# Redesigning a minibinder against an archaeal DUF302 protein

The target is a DUF302 domain-containing protein from a Thermoprotei archaeon, and the sequence used may be one domain of the full protein. Its binding site combines a helix, a strand and neighboring loops, with hydrophobic side chains flanked by charged ones. All structures and binding outcomes here are computed, and none has been tested by experiment.

Target sequence: MRITKTFSIKGDAEKVFDYLVEYFTFKLEFPYRIRRVIPYDIENIFIPKTIIFERGSGMASFTGARIEKCKTTLRVTLVLKPEGEVLVTCDYDVKTYGTSLASDIAILKKEAEDMVKYIVESGV

Starting design: VEEFLRGLSREELRSSFISFLRALLRELAESRARGGEDEEERERRYERIIDEYQRLYREAYREKERA

Backbone model:
Amino acid sequence: MRITKTFSIKGDAEKVFDYLVEYFTFKLEFPYRIRRVIPYDIENIFIPKTIIFERGSGMASFTGARIEKCKTTLRVTLVLKPEGEVLVTCDYDVKTYGTSLASDIAILKKEAEDMVKYIVESGV
Amino acid sequence: VEEFLRGLSREELRSSFISFLRALLRELAESRARGGEDEEERERRYERIIDEYQRLYREAYREKERA
């Protein structure tokens, strides 16, 4: 199952990064762990270009557990735009067997939307 | 390291982990600029560092939730 959502967030890019990491690693019922961070090649950029998050297990994917427990790779890409805008792309790769349910897709989309809400409410 | 983390509040653990990531990101960028190391081997090394420290932070954070 692959889901991609892109958001535009106006605010300080470093705060966006801080709150985004806080959200995915500490604030979820089923938190992610960080697998990898990928820097920009440009000096003086103090946020990552991409963060690779992982959660869940292949066993949960195989047994058809709740979608949040399934093996997931979440690729988050941060793009700095003019005028204090940060484009955040969340690319979900969820290991599932069989048909992707609309309810499962909605859960993941809501998770990404709630990330934006968390970031904005935290004070970007 | 574990004893230090146990002394932190949940808020302090979150802030400390983010500070760790920022420092690691800076070090990784500097390592890539220096060159002289296989890119895949560099990435695996930093993945191991992240995995080890993150495990310690998550254990300490989970301990605070039980308290």

The 67-residue binder meets the target through its second and third helices. Helix 2 runs along the target's helix and reaches the loops around Pro39 and Pro48, while helix 3 crosses the target's strand from Arg33 to Arg36 and continues to Phe26. Each trial applies changes to the incumbent, the best design so far, and is compared with it. Changes always refer to binder residues.

## Trial 1

With I18Y, E43K and I50V, the design is predicted to bind much more weakly. No reliable bound arrangement emerges, so the new contacts are unknown. In the incumbent, binder Ile18 lies against target Asp18, Glu43 forms a salt bridge with target Arg36, and Ile50 touches target Ile34. Charge reversal beside an arginine, added bulk at position 18 and lost packing at position 50 could each contribute. The starting design stays.

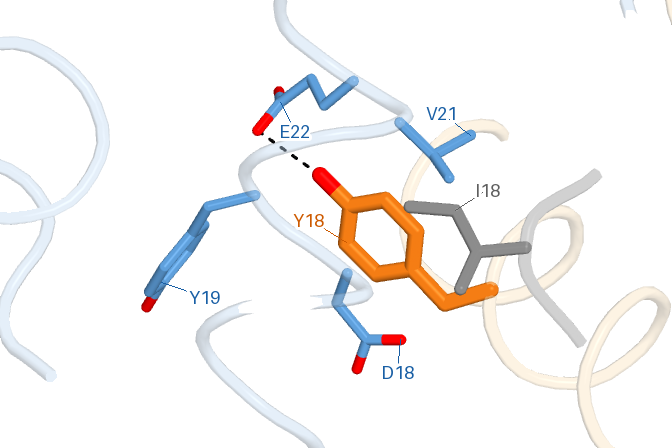
I18Y beside target Asp18, Tyr19, Val21 and Glu22, with the old side chain in gray, the new one in orange and target residues in blue. Each close-up shows one of several predicted models, with close polar atoms joined by dashes; some don't hold up in repeat predictions, and the text doesn't count them.

## Trial 2

R14F, L24A and E43D together weaken predicted binding. On helix 2, Phe14 still touches target Glu22 and Phe26 but cannot make the arginine's salt bridge to Glu22. The shorter Asp43 no longer holds target Arg36, and Ala24 gives up a marginal contact with target Val37. The lost charge pairs may outweigh what the aromatic ring offers, and the changes are dropped.

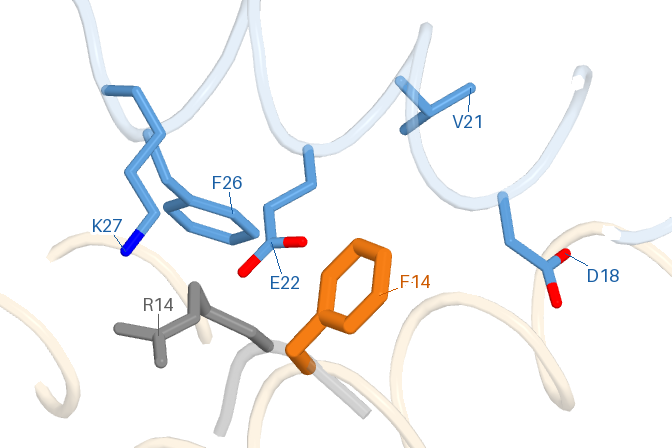
R14F with target Asp18, Val21, Glu22, Phe26 and Lys27.

## Trial 3

The pair L25T and I50L is predicted to bind more tightly. Binder Leu25 had contacted target Val37, Pro39, Ile47 and Pro48, whereas Thr25 retains only Pro39. On helix 3, Leu50 keeps target Ile34 and also reaches Arg35. The binder shifts, bringing its Ile18 against target Phe17. A smaller side chain facing the loops may let the helices seat better, although neither change is tested alone. This design becomes the incumbent.

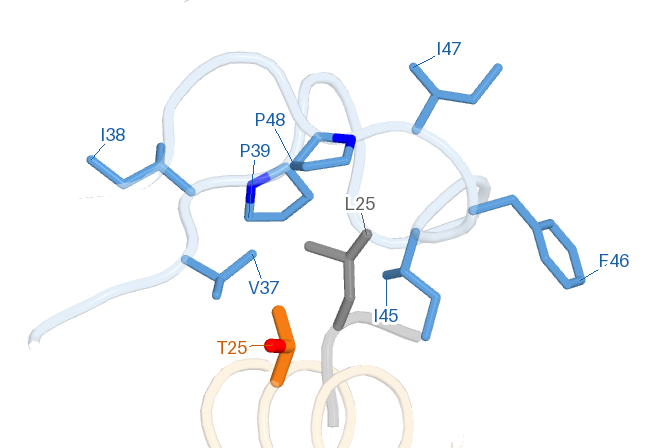
L25T near target Val37, Pro39, Phe46, Ile47 and Pro48.

## Trial 4

E43M and R58Q leave predicted binding about the same. Met43 loses the salt bridge to target Arg36. Binder Arg58, on helix 3, had hydrogen-bonded to the backbone of target Thr25 and Tyr32 and rested on Phe26, while Gln58 only grazes this region in a shifted pose. These losses carry no evident cost, perhaps because binder Arg14 and Leu21 pick up target Phe26 and Phe17, respectively. The incumbent is retained.

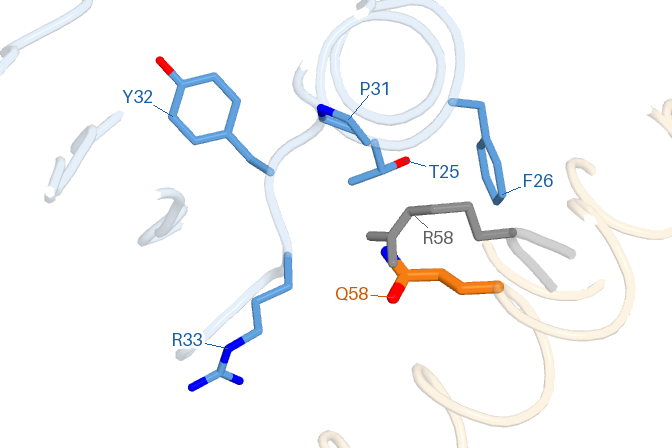
R58Q near target Thr25, Phe26, Pro31, Tyr32 and Arg33.

## Trial 5

Predicted binding is much weaker with R26Q, L50F and R58V. Val58 still touches target Phe26, but its hydrocarbon side chain cannot donate hydrogen bonds to the backbone of Thr25 and Tyr32. Phe50 keeps target Ile34 and loses Arg35, while binder Gln54 loses its packing against Ile34. On helix 2, Gln26 makes a firmer contact with target Ile45. A poorer fit along helix 3 is a plausible cause, and none of the changes is kept.

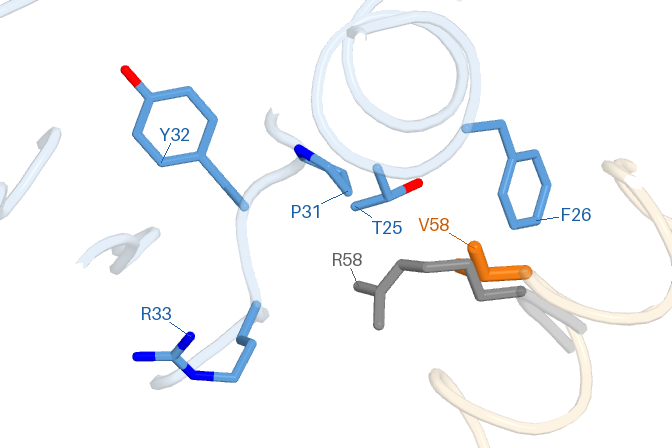
R58V with target Thr25, Phe26, Pro31, Tyr32 and Arg33.

## Trial 6

Introducing L21V and Y57P gives a design predicted to bind far more weakly. Val21 keeps target Ile34 and adds Phe17 as the pose shifts, so its contacts show no obvious defect. Pro57 loses the tyrosine's contact with target Phe26. Proline also lacks the backbone NH that a helix needs, making distortion of helix 3 the likelier explanation. Both changes are discarded.

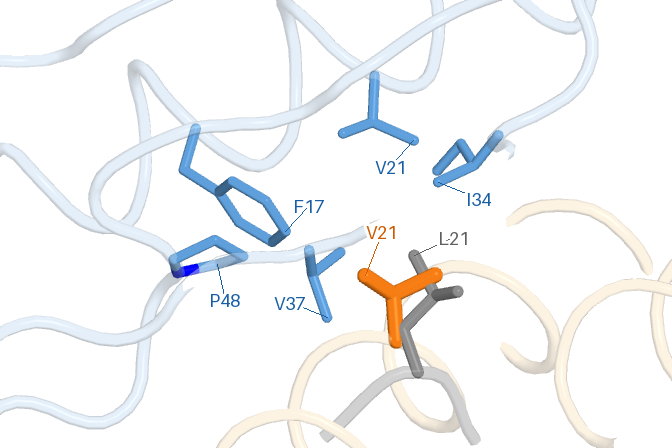
L21V among target Phe17, Val21, Ile34, Val37 and Pro48.

## Trial 7

Y57F with E65M also makes predicted binding much weaker. Phe57 preserves the ring contact with target Phe26. Met65, near the end of helix 3, loses the glutamate's salt bridge to target Lys27, and binder Arg58 loses its hydrogen bond to the backbone of target Thr25. These polar contacts may help hold this end of the helix, though the missing tyrosine hydroxyl could matter too. The incumbent stands.

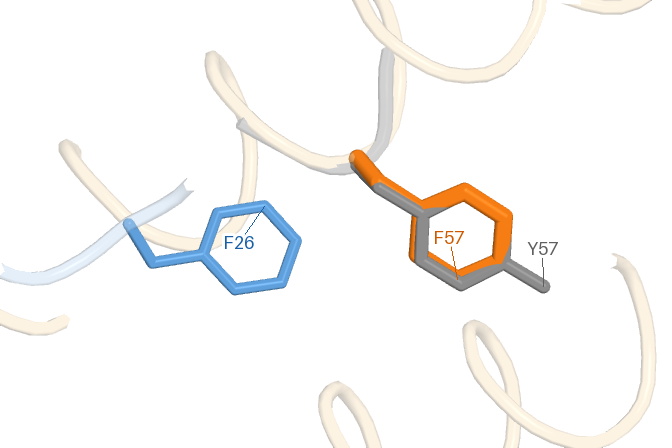
Y57F beside target Phe26.

## Trial 8

For R32Q and Y61F, predicted binding is essentially unchanged. Binder Arg32 has no stable target contact in the incumbent, and Gln32 merely brushes target Pro39. Phe61 stays on target Phe26 but gives up the tyrosine's hydrogen bond to Glu22 and its contacts with Glu22 and Lys27. The pose shifts, and the result suggests that the hydroxyl at position 61 is dispensable here. Neither change is adopted.

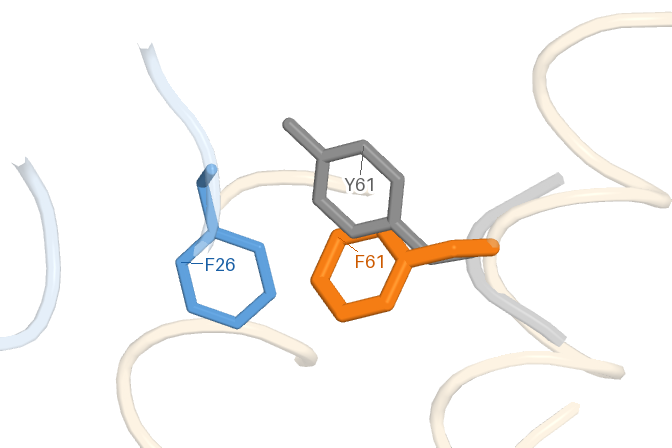
Y61F beside target Phe26, with the old binder superimposed on the new pose.

## Trial 9

A design carrying I18S, A23V and Y57W is predicted to bind more weakly. Binder Ile18 had covered target Phe17, Asp18 and Val21. Ser18 hydrogen-bonds to Asp18 but leaves the hydrophobic residues, probably a poor exchange, since water can supply a similar bond. Trp57 keeps target Phe26, and Val23 loses a faint contact with target Ile45. The changes are set aside.

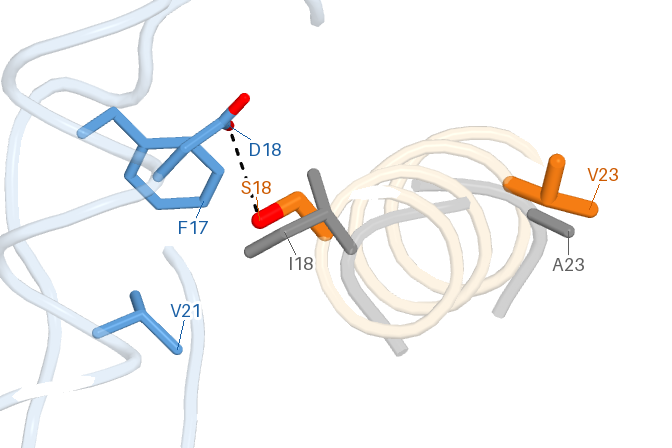
I18S and A23V with target Phe17, Asp18 and Val21.

## Trial 10

Q54Y and R58F produce a large drop in predicted binding. Tyr54 still lies against target Arg33 and Ile34, but hydrogen-bonds to the backbone of Tyr32 in place of Ile34. Phe58 makes no lasting contact, forfeiting the arginine's bonds to target Thr25 and Tyr32. The binder shifts, and the exposed target backbone here seems better served by slender polar side chains than by rings. The incumbent remains.

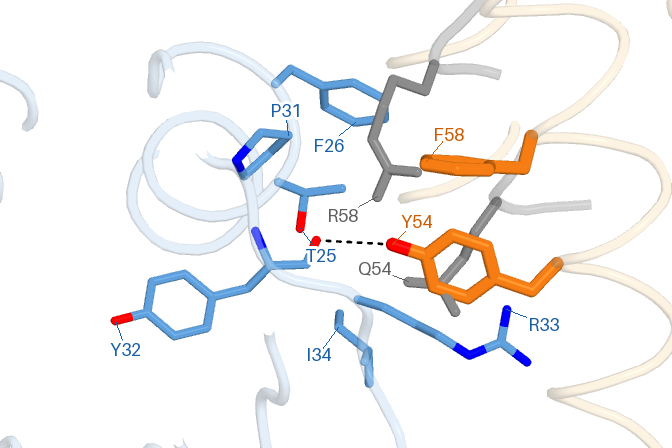
Q54Y and R58F facing target Thr25, Phe26, Tyr32, Arg33 and Ile34.

## Trial 11

With V1L, R14A and E47D, the binder is predicted to bind more tightly. Ala14 gives up the salt bridge to target Glu22 and the contact with Tyr19, and sits against Phe26. Asp47, on helix 3, pairs with target Arg36 as well as Arg35. Position 1 stays clear of the target.

The pose shifts so that binder Leu21 gains target Phe17 and Val21, and binder Arg22 hydrogen-bonds to the backbone of target Glu14. Unlike the phenylalanine of trial 2, alanine may allow a closer approach that repays the lost salt bridge, but its effect is not isolated. All three changes carry forward.

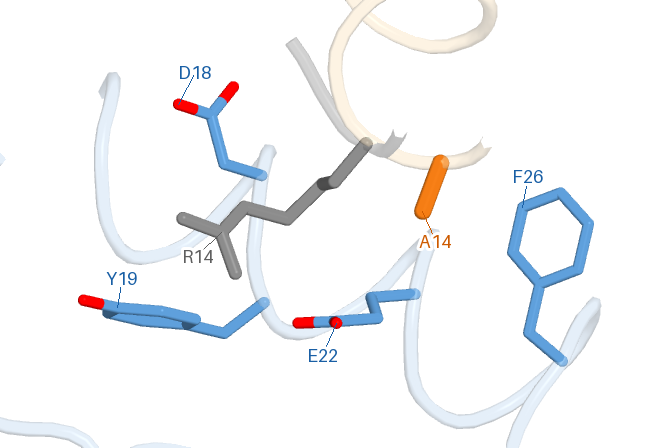
R14A near target Asp18, Tyr19, Glu22 and Phe26.

## Trial 12

The combination of A14L, L21G and L28R is predicted to bind much more weakly. Gly21 abandons the patch formed by target Phe17, Val21 and Ile34, and glycine also tends to destabilize helices. Arg28 trades contact with target Pro39 for a position near the like charges of Arg35 and Arg36. Leu14 touches target Glu22 and Phe26 in a shifted pose. Lost hydrophobic burial and charge repulsion are both plausible causes, and the set is dropped.

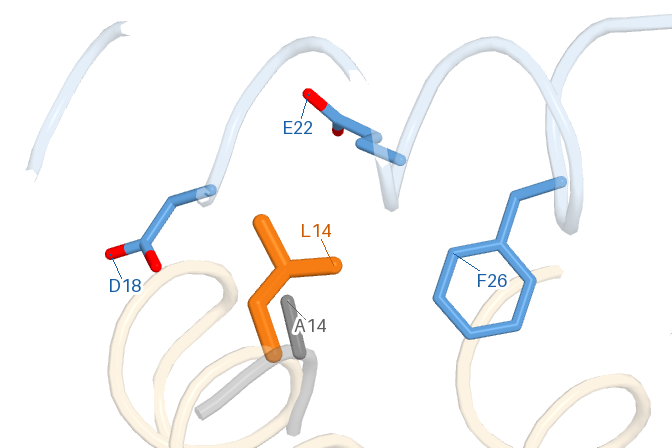
A14L near target Asp18, Glu22 and Phe26, with the old binder superimposed on the new pose.

## Trial 13

After D47E and Q54L, predicted binding is far weaker. Glu47 keeps the salt bridge to target Arg35 but not to Arg36. Leu54 touches only target Arg33, losing both the packing against Ile34 and the hydrogen bond to its backbone. Because earlier incumbents tolerate Glu47, the loss of the glutamine is the stronger suspect. The incumbent is unchanged.

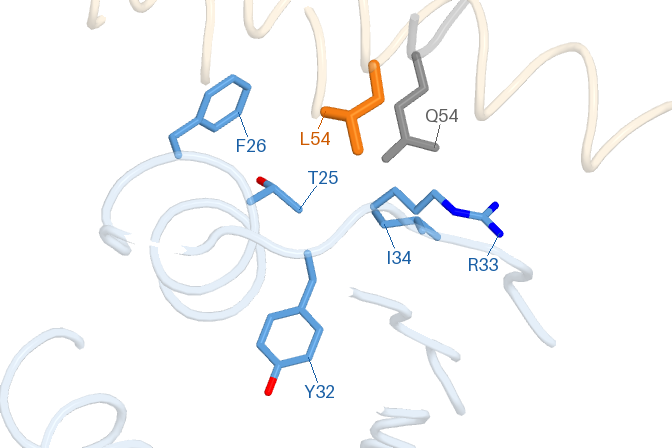
Q54L with target Thr25, Phe26, Tyr32, Arg33 and Ile34.

## Trial 14

L21Y, L28Y and R32H yield a design predicted to bind much more weakly. The model finds no dependable placement for it. In the incumbent, binder Leu21 fits against target Phe17, Val21 and Ile34, Leu28 and Arg32 touch target Pro39, and Arg32 also pairs with target Asp41. Adding rings along this face of helix 2 may crowd the interface, though there are no new contacts to confirm it. Nothing carries forward.

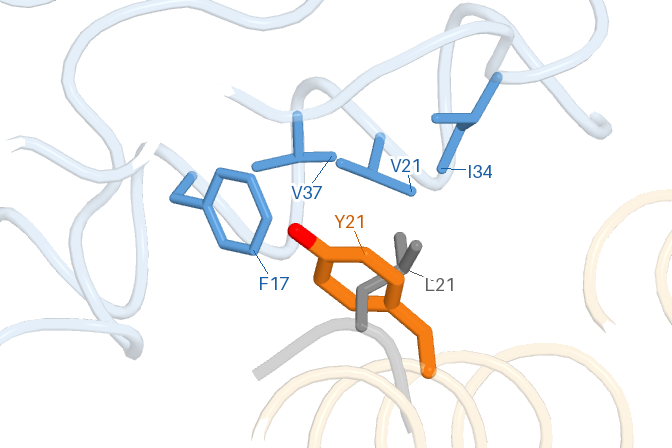
L21Y beside target Phe17, Val21, Ile34 and Val37.

## Trial 15

Pairing A14D with L28W sharply weakens predicted binding. Asp14 still touches target Phe26 but places a negative charge near Glu22. Trp28 extends the leucine's contact with target Pro39 to Arg36 and Val37, while binder Arg32 loses Pro39. Repulsion at position 14 or crowding at position 28 may outweigh the broader contact. Both changes are rejected.

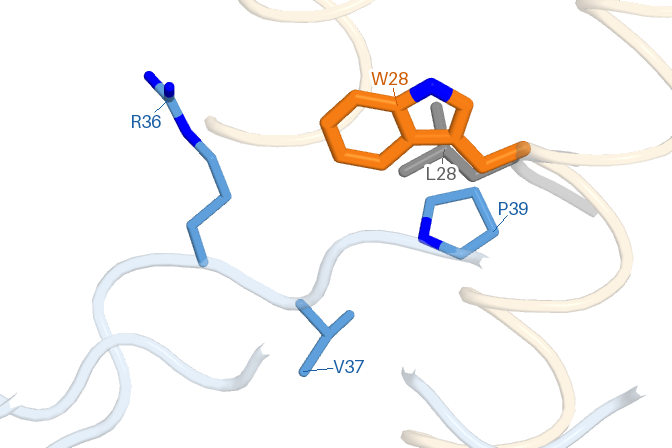
L28W against target Arg36, Val37 and Pro39.

## Trial 16

D47F and R58Q give a design predicted to bind more tightly. Phe47 replaces the salt bridges to target Arg35 and Arg36 with packing against Arg36, whose flat, positive end can suit an aromatic ring. Gln58 keeps the hydrogen bond to the backbone of target Tyr32, adds one to that of Thr25, and lies against Thr25 and Phe26. Binder Tyr61 gains a hydrogen bond to target Lys27.

R58Q brought no gain alongside E43M in trial 4, so any benefit from it appears to depend on context. This design becomes the incumbent.

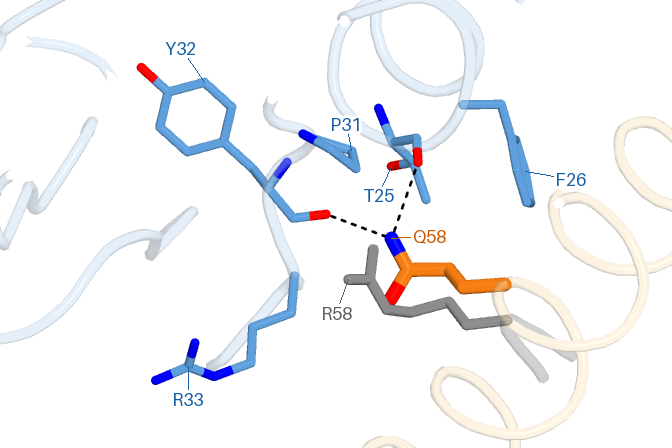
R58Q beside target Thr25, Phe26, Pro31, Tyr32 and Arg33.

## Trial 17

Predicted binding holds about level with F4E and R22K. Position 4, on helix 1, makes no stable target contact before or after. Lys22 preserves the salt bridges to target Glu14 and Asp18 and touches Phe17, although the hydrogen bond to the Glu14 backbone disappears. Positive charge may supply most of what this position contributes. The incumbent is kept.

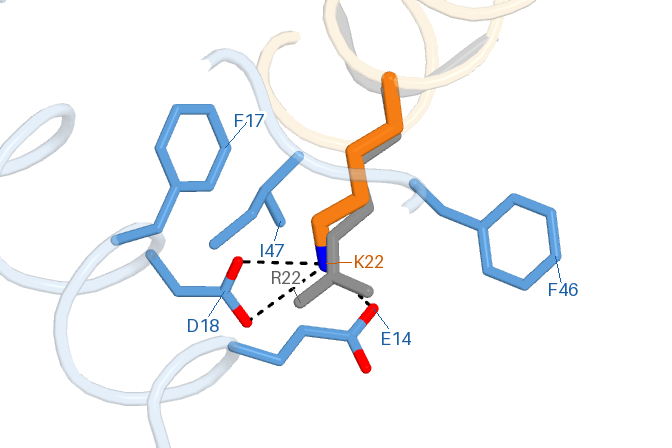
R22K with target Glu14, Phe17, Asp18, Phe46 and Ile47.

## Trial 18

With A23E and F47D, the design is predicted to bind more weakly. Asp47 forms a salt bridge with target Arg36 in place of the ring contact. Glu23 does not engage the target, yet neighboring binder Arg22 loses its hold on target Glu14, possibly because the new acid competes for it. The result is consistent with a preference for Phe47 but does not isolate it. Neither change is retained.

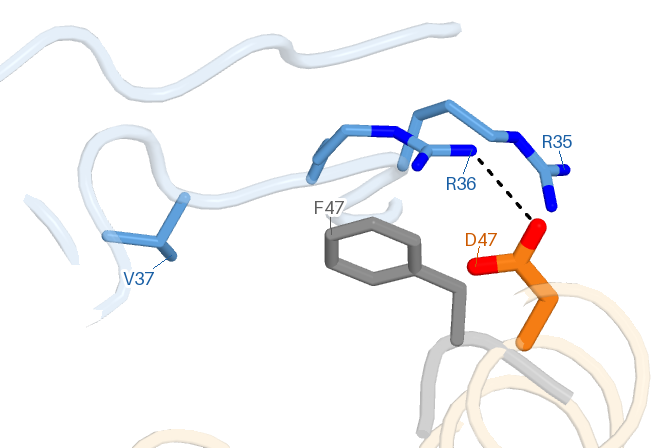
F47D facing target Arg35, Arg36 and Val37.

## Trial 19

R22K, L24H and E43M together lead to weaker predicted binding. Lys22 again pairs with target Glu14 and Asp18 without the backbone hydrogen bond, and touches Phe17 and Phe46. Positions 24 and 43 have no stable target contact in either design. Binder Ile18 loses target Val21, and binder Leu21 loses target Phe17. As R22K and E43M each appeared in neutral trials, His24 may be disturbing helix 2 indirectly, but the contacts do not establish this. The incumbent stays.

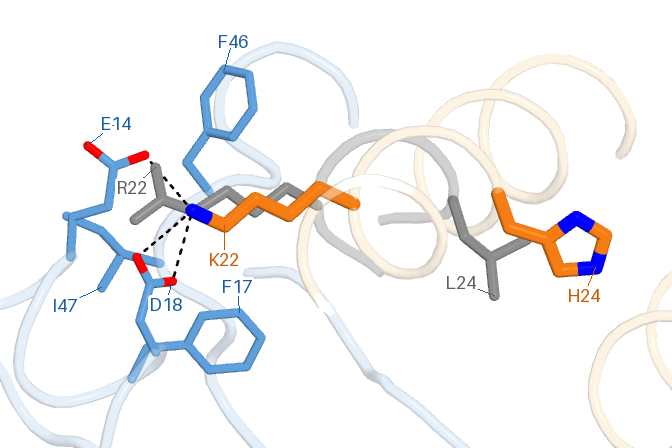
R22K and L24H with target Glu14, Phe17, Asp18, Phe46 and Ile47.

## The final design

The best design is that of trial 16, which differs from the start by V1L, R14A, L25T, E47F, I50L and R58Q. It is predicted to bind much more tightly than the starting design, and its interface is modelled with confidence.

Final sequence: LEEFLRGLSREELASSFISFLRALTRELAESRARGGEDEEERERRYFRILDEYQRLYQEAYREKERA

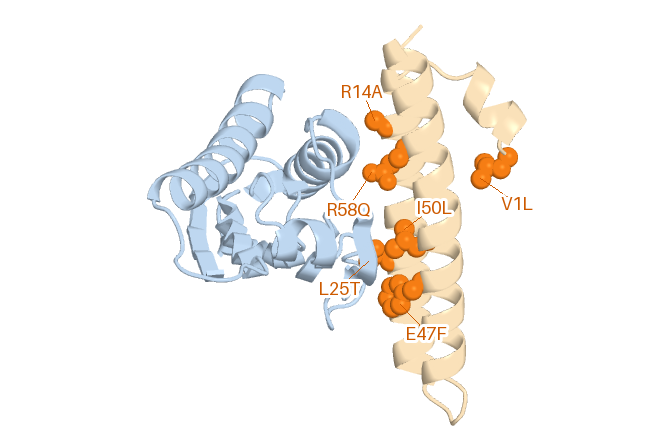
The final complex, with the target in pale blue, the binder in pale orange and side chains that differ from the start as orange spheres.

## What the target wants from a binder

Since every trial combines changes, these preferences are inferences. The predictions favor a hydrophobic center in which binder Phe17, Ile18, Leu21 and Leu50 cover target Phe17, Val21, Phe26 and Ile34 between them. Small side chains flank it on helix 2, with Ala14 against target Phe26 and Thr25 against Pro39 and the Phe46 to Pro48 loop. Binder position 22 suits a positive charge, arginine or lysine, facing target Glu14 and Asp18.

On helix 3, the predictions favor polar side chains that bond to the target's backbone, with Gln54 reaching Ile34 and Gln58 reaching Thr25 and Tyr32. Binder Tyr57 and Tyr61 supply rings against target Phe26, and phenylalanine appears tolerable at 61. Binder position 47 accepts an acid, but the best design sets a phenylalanine against target Arg36.

The predictions argue against proline or glycine within the binding helices, replacing Ile18 or Leu21, bulky rings at position 28, and hydrophobic or aromatic residues at 54 and 58. They also disfavor an acid near target Glu22 or a base near target Arg35 and Arg36. Added contacts and salt bridges do not reliably improve predicted binding, and the fit of the helices as a whole appears to matter more.